Side-chain recognition between a minibinder and an archaeal Sm domain

The target was an Sm domain-containing protein from the TACK group of archaea: MEMSKYSEQDDMTAKNPLSVIFKHVGSTITVVLKSGEKYTGILSKVDNYMNLLIDEAIEEYGDKTTRYGRVLIRGNNILYIQLNKL

The starting binder was a 76-residue minibinder: DDVLVFNSSNRDSLPSAYGVLGDRLDRADRRVTDPRLRRRVRRYRRLARRGRRTREARALNQLARAVARLVAAIAQ

This is the structural model for those sequences.
Amino acid sequence: MEMSKYSEQDDMTAKNPLSVIFKHVGSTITVVLKSGEKYTGILSKVDNYMNLLIDEAIEEYGDKTTRYGRVLIRGNNILYIQLNKL
Amino acid sequence: DDVLVFNSSNRDSLPSAYGVLGDRLDRADRRVTDPRLRRRVRRYRRLARRGRRTREARALNQLARAVARLVAAIAQ
């Protein structure tokens, strides 16, 4: 697949997705799981497998909101992470 | 300006991931007025549809970054 043809050249550099996430340690992020749960909280740690430790996590699922404290999210359950501008 | 980072290692999730990008591009298509930006929206939408069909893992996050910058450009 030749994606570079259809994207801005700078956007297609070989930037590691994990390096983007690491820059947001200490910031509030949102994590959406494959099963539909959404977690918002402070990113405390990330590892090479995209396992995330989230402080002050708030879960949204359907119309329910649940407050957790610290939550470990396994990378294989993650659909995507939304990183807000710093 | 929000950037989406997908876990592209899970092949079963790739169609859903490209669906997320497609939904963002559909919203962008409804808002865009600049013809150059509209052509990019439509091009990226074609890339997202192809990636969904082929379950293309390697380019997913590259497209996500390109979509984020395009959406930001449309919003100004």
């Amino acid at each position: 697949m030749e994606m570079s043809k259809y994207s801005e050249q700078d956007d297609m550099t070989a930037k590691n997705p994990l390096s983007v996430i690491f820059k947001h340690v200490g910031s509030t992020i949102t994590v959406v799981l494959k099963s539909g749960e959404k977690y918002t909280g402070i990113l405390s740690k990330v590892d090479n497998y995209m396992n995330l430790l989230i402080d002050e996590a708030i879960e949204e699922y359907g119309d329910k909101t649940t407050r957790y404290g610290r939550v470990l999210i396994r990378g294989n359950n993650i659909l995507y992470i939304q990183l807000n501008k710093l | 300006d929000d950037v989406l980072v997908f876990n592209s290692s899970n092949r079963d999730s790739l169609p859903s991931a490209y669906g997320v990008l497609g939904d963002r591009l559909d919203r962008a298509d409804r808002r865009v007025t600049d013809p150059r930006l509209r052509r990019r929206v439509r091009r990226y939408r074609r890339l997202a549809r192809r990636g969904r069909r082929t379950r293309e893992a390697r380019a997913l996050n590259q497209l996500a970054r390109a979509v984020a910058r395009l959406v930001a450009a449309i919003a100004q």

The site centred on the target strand running from Leu79 to Asn84. The binder laid its own first strand alongside it, with Val3, Val5 and the following loop residue Asn7 making backbone hydrogen bonds to target Leu83, Ile81 and Leu79, respectively. The binder's first helix lay near target Lys34 and Tyr80, while its third helix faced target Pro17 and the segment preceding it. All structures and effects described here came from computational prediction, and none was measured.

The first design combined R24E in the binder's first helix, E56N in a loop and A66S in the third helix. None of the original residues had a lasting contact with the target. The predicted effect was strongly negative, and the binder could no longer be placed reliably. The contacts did not explain this, and the starting sequence remained the current lead.

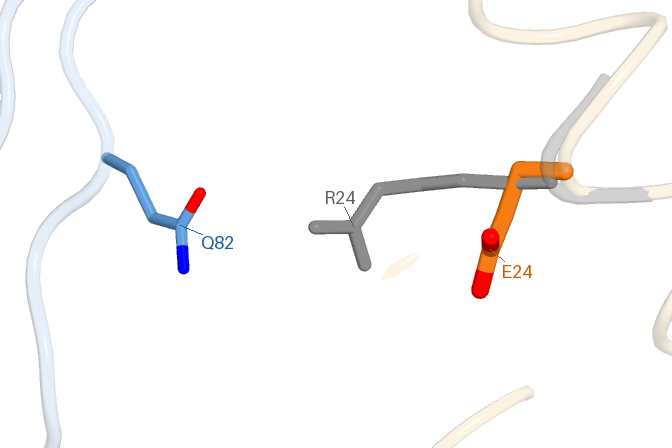
R24E is shown near target Gln82 with the variant overlaid on the earlier pose, the old side chain in gray, the new one in orange and the target in blue. In every panel, a dashed line is a polar contact in that particular model; the discussion ignores those that don't recur across predictions.

The edit N61E put a charge on the third helix, where binder Asn61 rested against target Pro17. Predicted affinity decreased sharply. The glutamate only grazed the proline, and binder Val5 lost contact with target Val20. A longer, charged side chain probably fitted poorly beside this nonpolar patch.

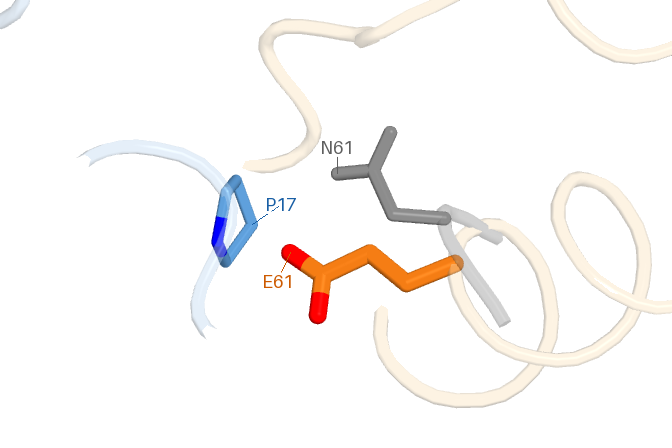
N61E is shown beside target Pro17.

In the first helix, S16M replaced a serine that only brushed target Leu79. The predicted effect was negative. Methionine did pack against the leucine, which suggested that added nonpolar contact was not enough to repay the cost of ordering a flexible side chain here.

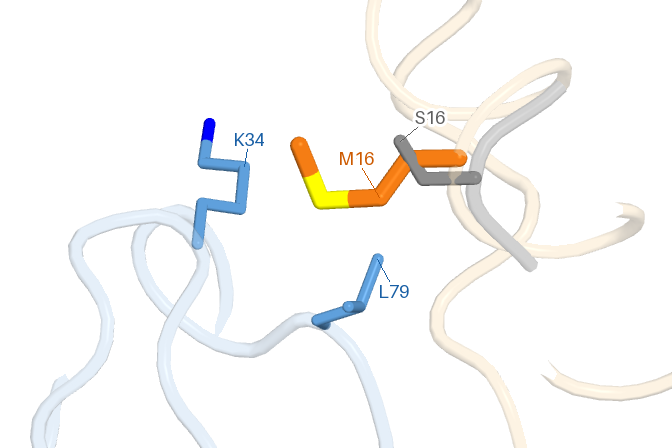
S16M is shown with target Lys34 and Leu79.

Binder Phe6, on the paired strand, lay against target Tyr80, and F6V exchanged its ring for a short branched group. A large decrease in predicted affinity followed, with no dependable model of the complex. Valine generally suits strands, so the likelier cause was the loss of a broad aromatic surface against the tyrosine.

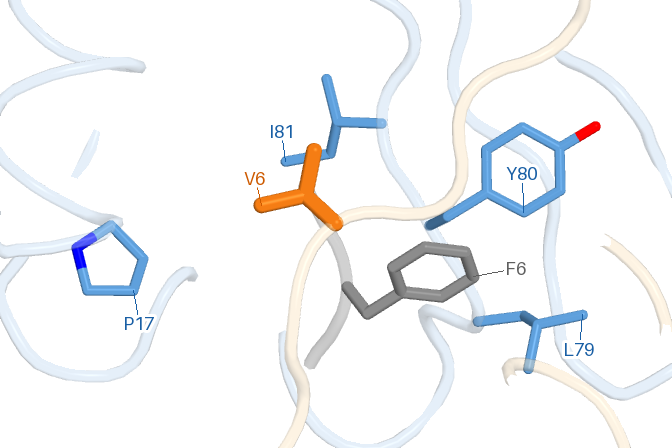
F6V is overlaid on the earlier pose among target Pro17, Leu79, Tyr80 and Ile81.

The edit R69T shortened a third-helix arginine that had only a glancing contact with target Asp10. Predicted affinity increased, and this design became the current lead. Thr69 made no persistent target contact, and binder Val5, Tyr44 and Ala59 lost their packing against target Val20, Tyr6 and Met3, respectively. These changes offered no clear explanation for the gain.

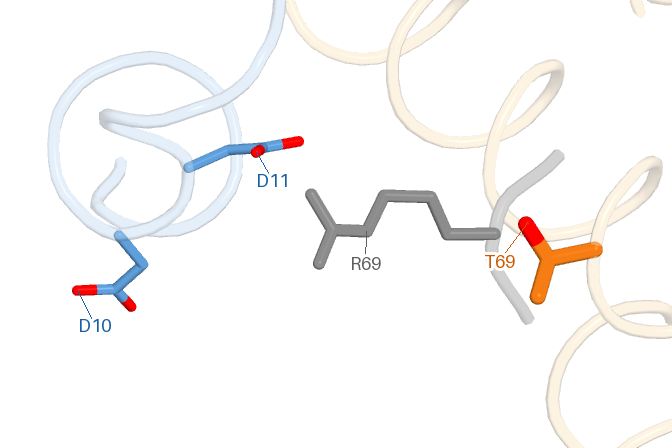
R69T is shown near target Asp10 and Asp11.

The next design added D2N, N7S and N10E. Binder Asp2 had hydrogen-bonded to target Gln82 and packed along Gln82 to Asn84. Binder Asn7 had touched target Met50 and bonded to the backbones of Gly75 and Leu79, while binder Asn10 skimmed target Lys34 and Asn76. Together the edits had a strongly negative predicted effect and left the binding mode uncertain. Serine may have been too short to preserve the interactions of Asn7, although its share could not be separated from the two changes in charge.

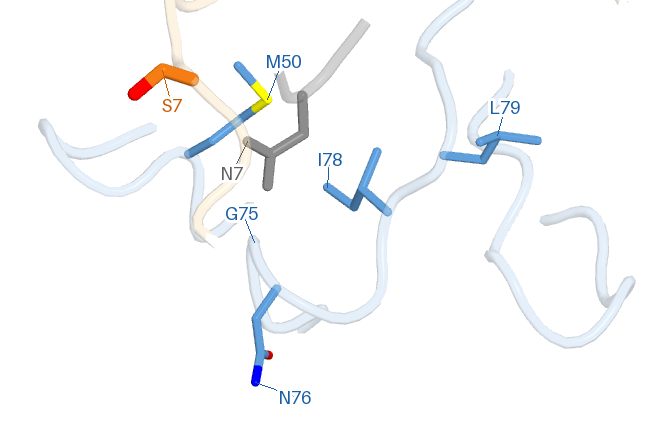
N7S is overlaid on the earlier pose with target Met50, Gly75, Asn76, Ile78 and Leu79.

Binder Val5 paired with the backbone of target Ile81 and directed its side chain at target Pro17 and Ile21. With V5M, predicted affinity decreased greatly. Methionine kept those contacts and also reached target Val20, so lost packing was not the explanation. The position probably favored the compact shape and strand preference of a beta-branched residue.

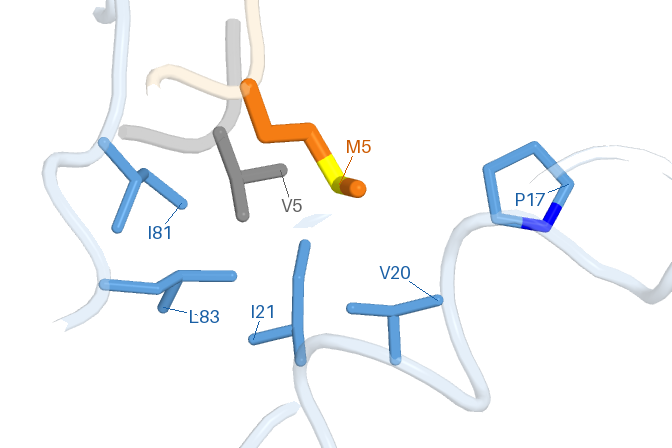
V5M is shown among target Pro17, Val20, Ile21, Ile81 and Leu83.

The edit S13Y placed an aromatic ring in the first helix, where binder Ser13 touched target Lys34. Its predicted effect was negative. Tyrosine met the same lysine and found no new partner, so the extra bulk apparently offered nothing useful.

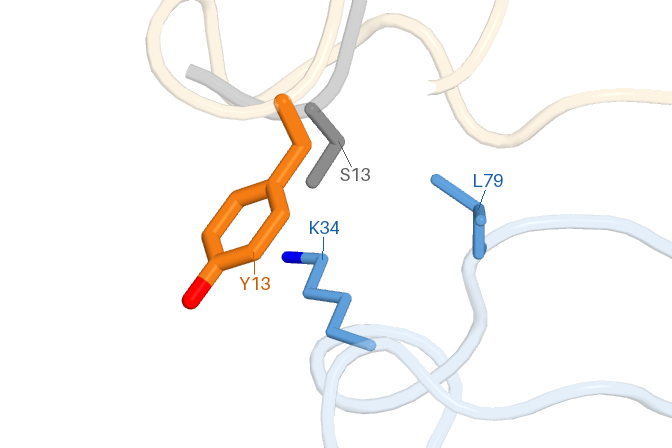
S13Y is shown with target Lys34 and Leu79.

One helical turn along, A17L enlarged an alanine that scarcely reached target Leu79. Predicted affinity decreased steeply. The new leucine packed against Leu79, binder Val5 regained target Val20, and binder Asn7 gained a hydrogen bond to the backbone of target Ile78. However, Asn7 left target Met50 and binder Ser13 left target Lys34. The larger side chain may have acted as a wedge, shifting the neighbouring parts of the interface.

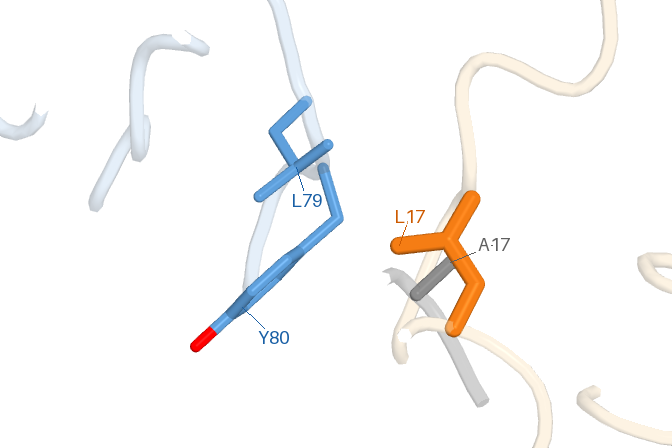
A17L is shown against target Leu79 and Tyr80.

Another design combined V20W, R58F and Q62N. Binder Val20 had packed against target Tyr80, binder Arg58 had formed a salt bridge with target Glu8, and binder Gln62 had touched target Ser7. The predicted effect was large and negative. Trp20 covered target Leu79 and Tyr80, Asn62 met target Tyr6, Ser7 and Ala14, and Phe58 had no stable partner. Binder Asn10 and Asn61 gained packing on target Asn76 and Thr13, and binder Ser13 bonded to target Lys34, but the backbone bond from binder Asn7 to target Leu79 disappeared. Losing that bond and the salt bridge plausibly outweighed the additions, though no single edit could be blamed.

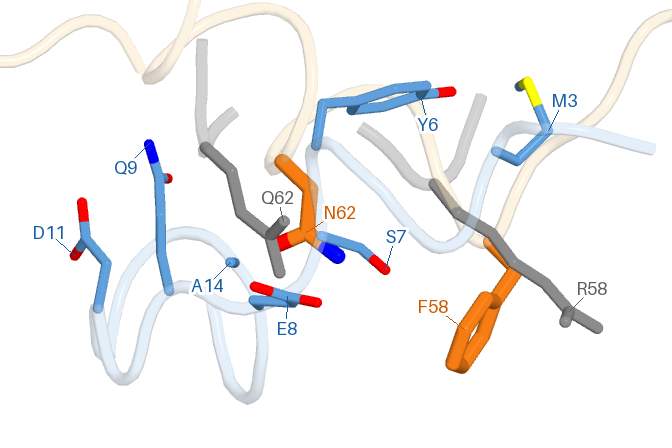
Q62N and R58F are shown with target residues including Tyr6, Ser7, Glu8 and Ala14.

The edit S16R changed the binder serine at the fringe of target Leu79. Predicted affinity increased, and the design became the current lead, carrying both R69T and S16R. Arginine packed against target Leu79 and Lys34 and hydrogen-bonded to the Lys34 backbone. Binder Ser13 gave up its contact with that lysine, while binder Val5 recovered target Val20. Since methionine had also reached Leu79 without benefit, the advantage probably lay in the polar tip of arginine, which can donate a hydrogen bond to a backbone carbonyl.

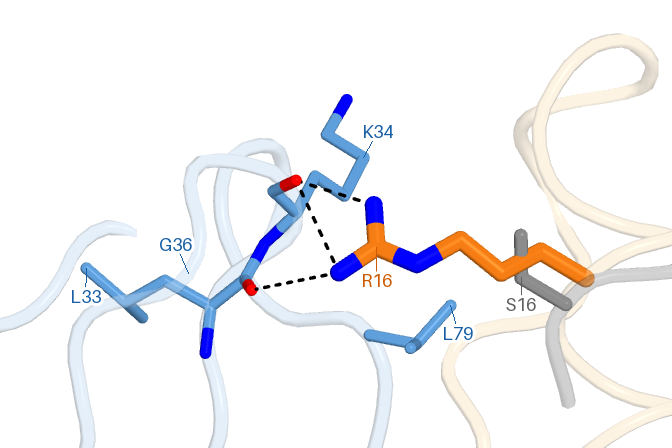
S16R is shown with target Leu33, Lys34, Gly36 and Leu79.

Binder Glu56 sat in a loop without a regular target partner, and E56D shortened it while keeping its charge. Predicted affinity was essentially unchanged, and the current lead was retained. Aspartate likewise stayed out of the interface. Binder Arg16 lost its packing against target Lys34, apparently at little cost.

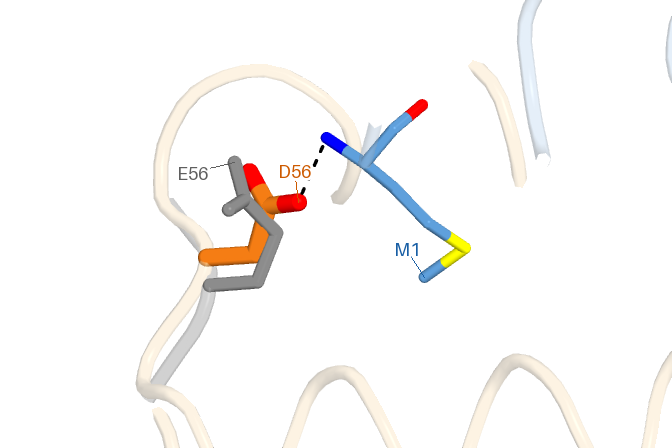
E56D is shown with target Met1.

The edits N7Y, A17E and V20Y came together. Binder Asn7 had nestled against target Met50 and Ile78 while bonding to the Gly75 and Leu79 backbones. Binder Ala17 had grazed target Leu79, and binder Val20 had rested on target Tyr80. The predicted effect was severely negative, and no trustworthy arrangement of the complex emerged. Crowding by either tyrosine, or a charge beside the target leucine, could have been responsible.

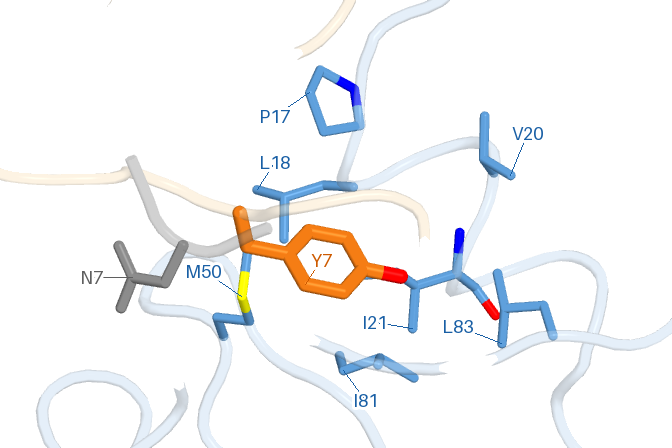
N7Y is overlaid on the earlier pose with target residues including Pro17, Ile21, Met50 and Ile81.

With N61Y, an aromatic residue replaced the binder asparagine on target Pro17. Predicted affinity decreased markedly. Tyrosine kept the proline contact and added target Ala14, while binder Val5 traded target Val20 for Leu83. Both glutamate and tyrosine at position 61 had thus disturbed Val5, suggesting that larger residues there altered how the binder sat on the target helix.

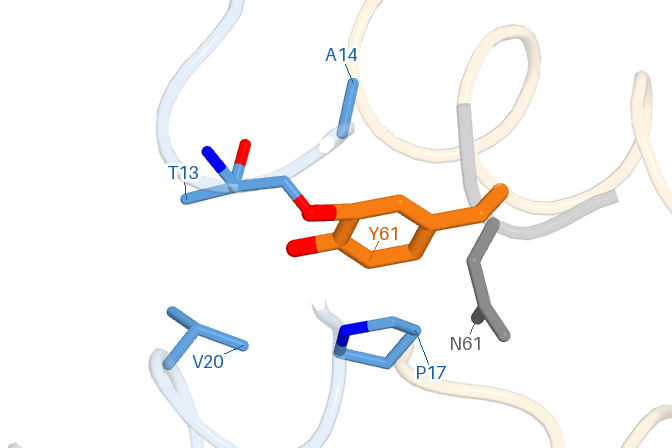
N61Y is shown with target Thr13, Ala14, Pro17 and Val20.

The next design contained D2T, E56D and R65F. Binder Asp2 had bonded to target Gln82 and packed along that strand, binder Glu56 had no steady partner, and binder Arg65 had bonded to the backbone of target Lys15. The predicted effect was positive, and all three edits passed into the current lead. Thr2 packed against target Gln82 and hydrogen-bonded to Asn84, and binder Asp1 gained a backbone bond to target Lys85. Phe65 spread over target Met12, Lys15, Pro17 and Val20, while Asp56 remained free. Because E56D alone had been neutral, the gain probably came from the longer strand pairing, the aromatic cover on a largely nonpolar patch, or both.

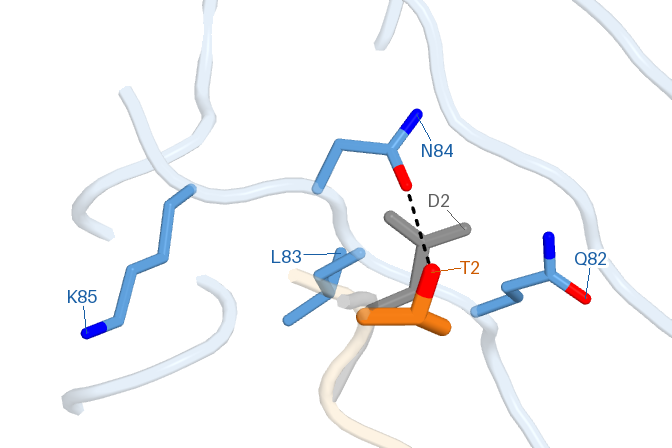
D2T is shown alongside target Gln82, Leu83, Asn84 and Lys85.

At the binder's amino terminus, D1H replaced an aspartate that packed against target Lys85 and shared a backbone hydrogen bond with it. The predicted effect was about neutral, and the edit was not carried forward. Histidine kept the bond but lost the packing, while binder Val3 and Ala66 picked up target Lys85 and Met12, respectively. Such tolerance was consistent with a position that worked mainly through its backbone.

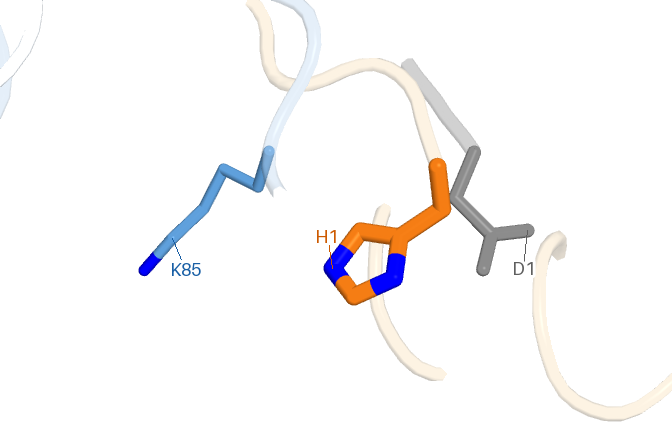
D1H is shown beside target Lys85.

The edit N7L substituted a nonpolar side chain of similar size for binder Asn7, which touched target Met50 and Ile78 and bonded to the Gly75 and Leu79 backbones. The decrease in predicted affinity was large. Leucine preserved the packing and the Leu79 bond and even reached target Ile81, but the bond to Gly75 was gone. Binder Asn61 and Phe65 also lost target Pro17 and Val20, respectively. This single edit pointed to a need for the asparagine amide, in agreement with the combined designs that had carried serine or tyrosine here.

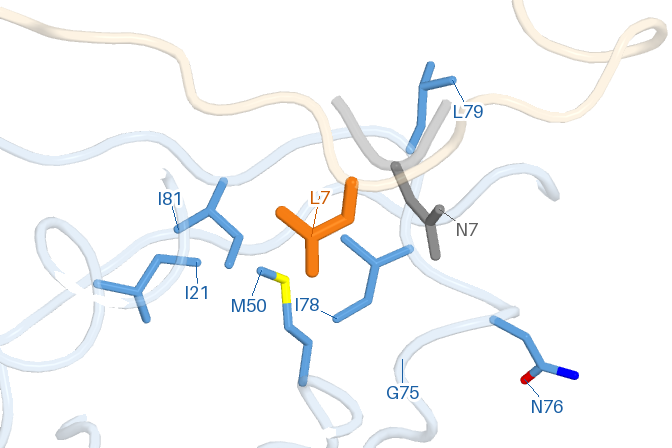
N7L is shown among target Ile21, Met50, Gly75, Asn76, Ile78, Leu79 and Ile81.

Binder Thr2 lay against target Gln82 and hydrogen-bonded to target Asn84. After T2M, predicted affinity stayed about level, so the current lead stood. Methionine retained the Gln82 packing without the hydrogen bond, implying that this bond contributed little.

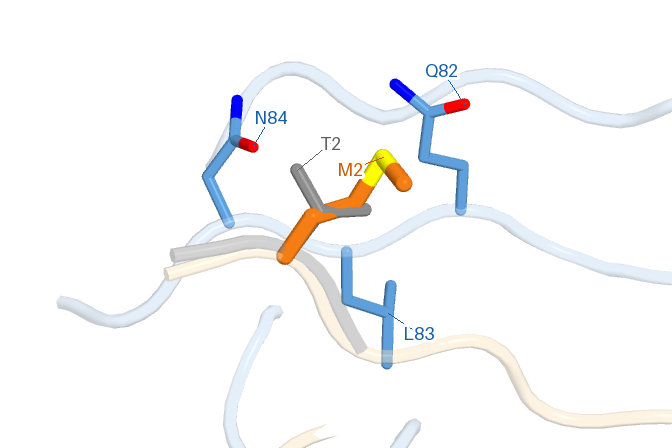
T2M is shown with target Gln82, Leu83 and Asn84.

The best design overall carried D2T, S16R, E56D, R65F and R69T. Its interface was modelled with confidence, and its predicted affinity was far above that of the start.

Its sequence was: DTVLVFNSSNRDSLPRAYGVLGDRLDRADRRVTDPRLRRRVRRYRRLARRGRRTRDARALNQLAFAVATLVAAIAQ

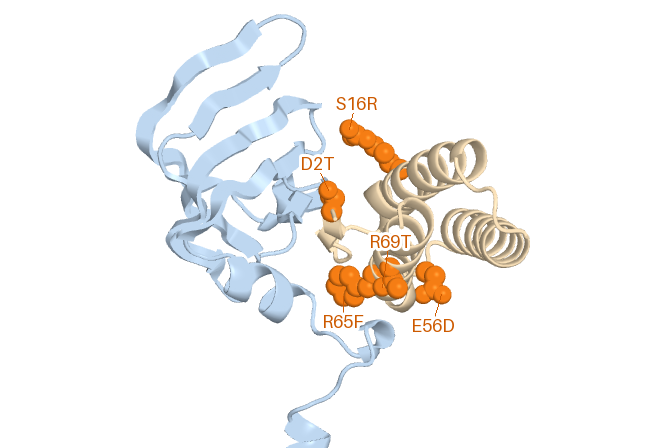
The final complex is shown with the target in pale blue, the binder in pale orange and the side chains that differ from the start as orange spheres.

For this target, the predictions favored a binder whose first seven residues paired with the backbone from target Leu79 to Lys85. The demanding binder positions were a compact valine at 5 against target Pro17, Val20 and Ile21, an aromatic ring at 6 against target Tyr80, and an asparagine at 7 able to bond to the target Gly75 backbone. Binder Leu4 and Val20 completed the packing around Tyr80, while positions 1 and 2 accepted some variation.

From the binder's helices, the predictions favored an arginine at 16 reaching the target Lys34 backbone, small residues at 13 and 17, and a modest, neutral asparagine at 61. Phenylalanine at 65 appeared to suit the patch around target Pro17, although it was never tested alone, and threonine was preferred to arginine at 69 for no evident interfacial reason. The changes to avoid were shrinking position 6, removing the amide at 7, and adding bulk at 5, 13, 17 or 61. Extra packing repeatedly accompanied lower predicted affinity when it came at the expense of hydrogen bonds to the target backbone or the fit of neighbouring residues.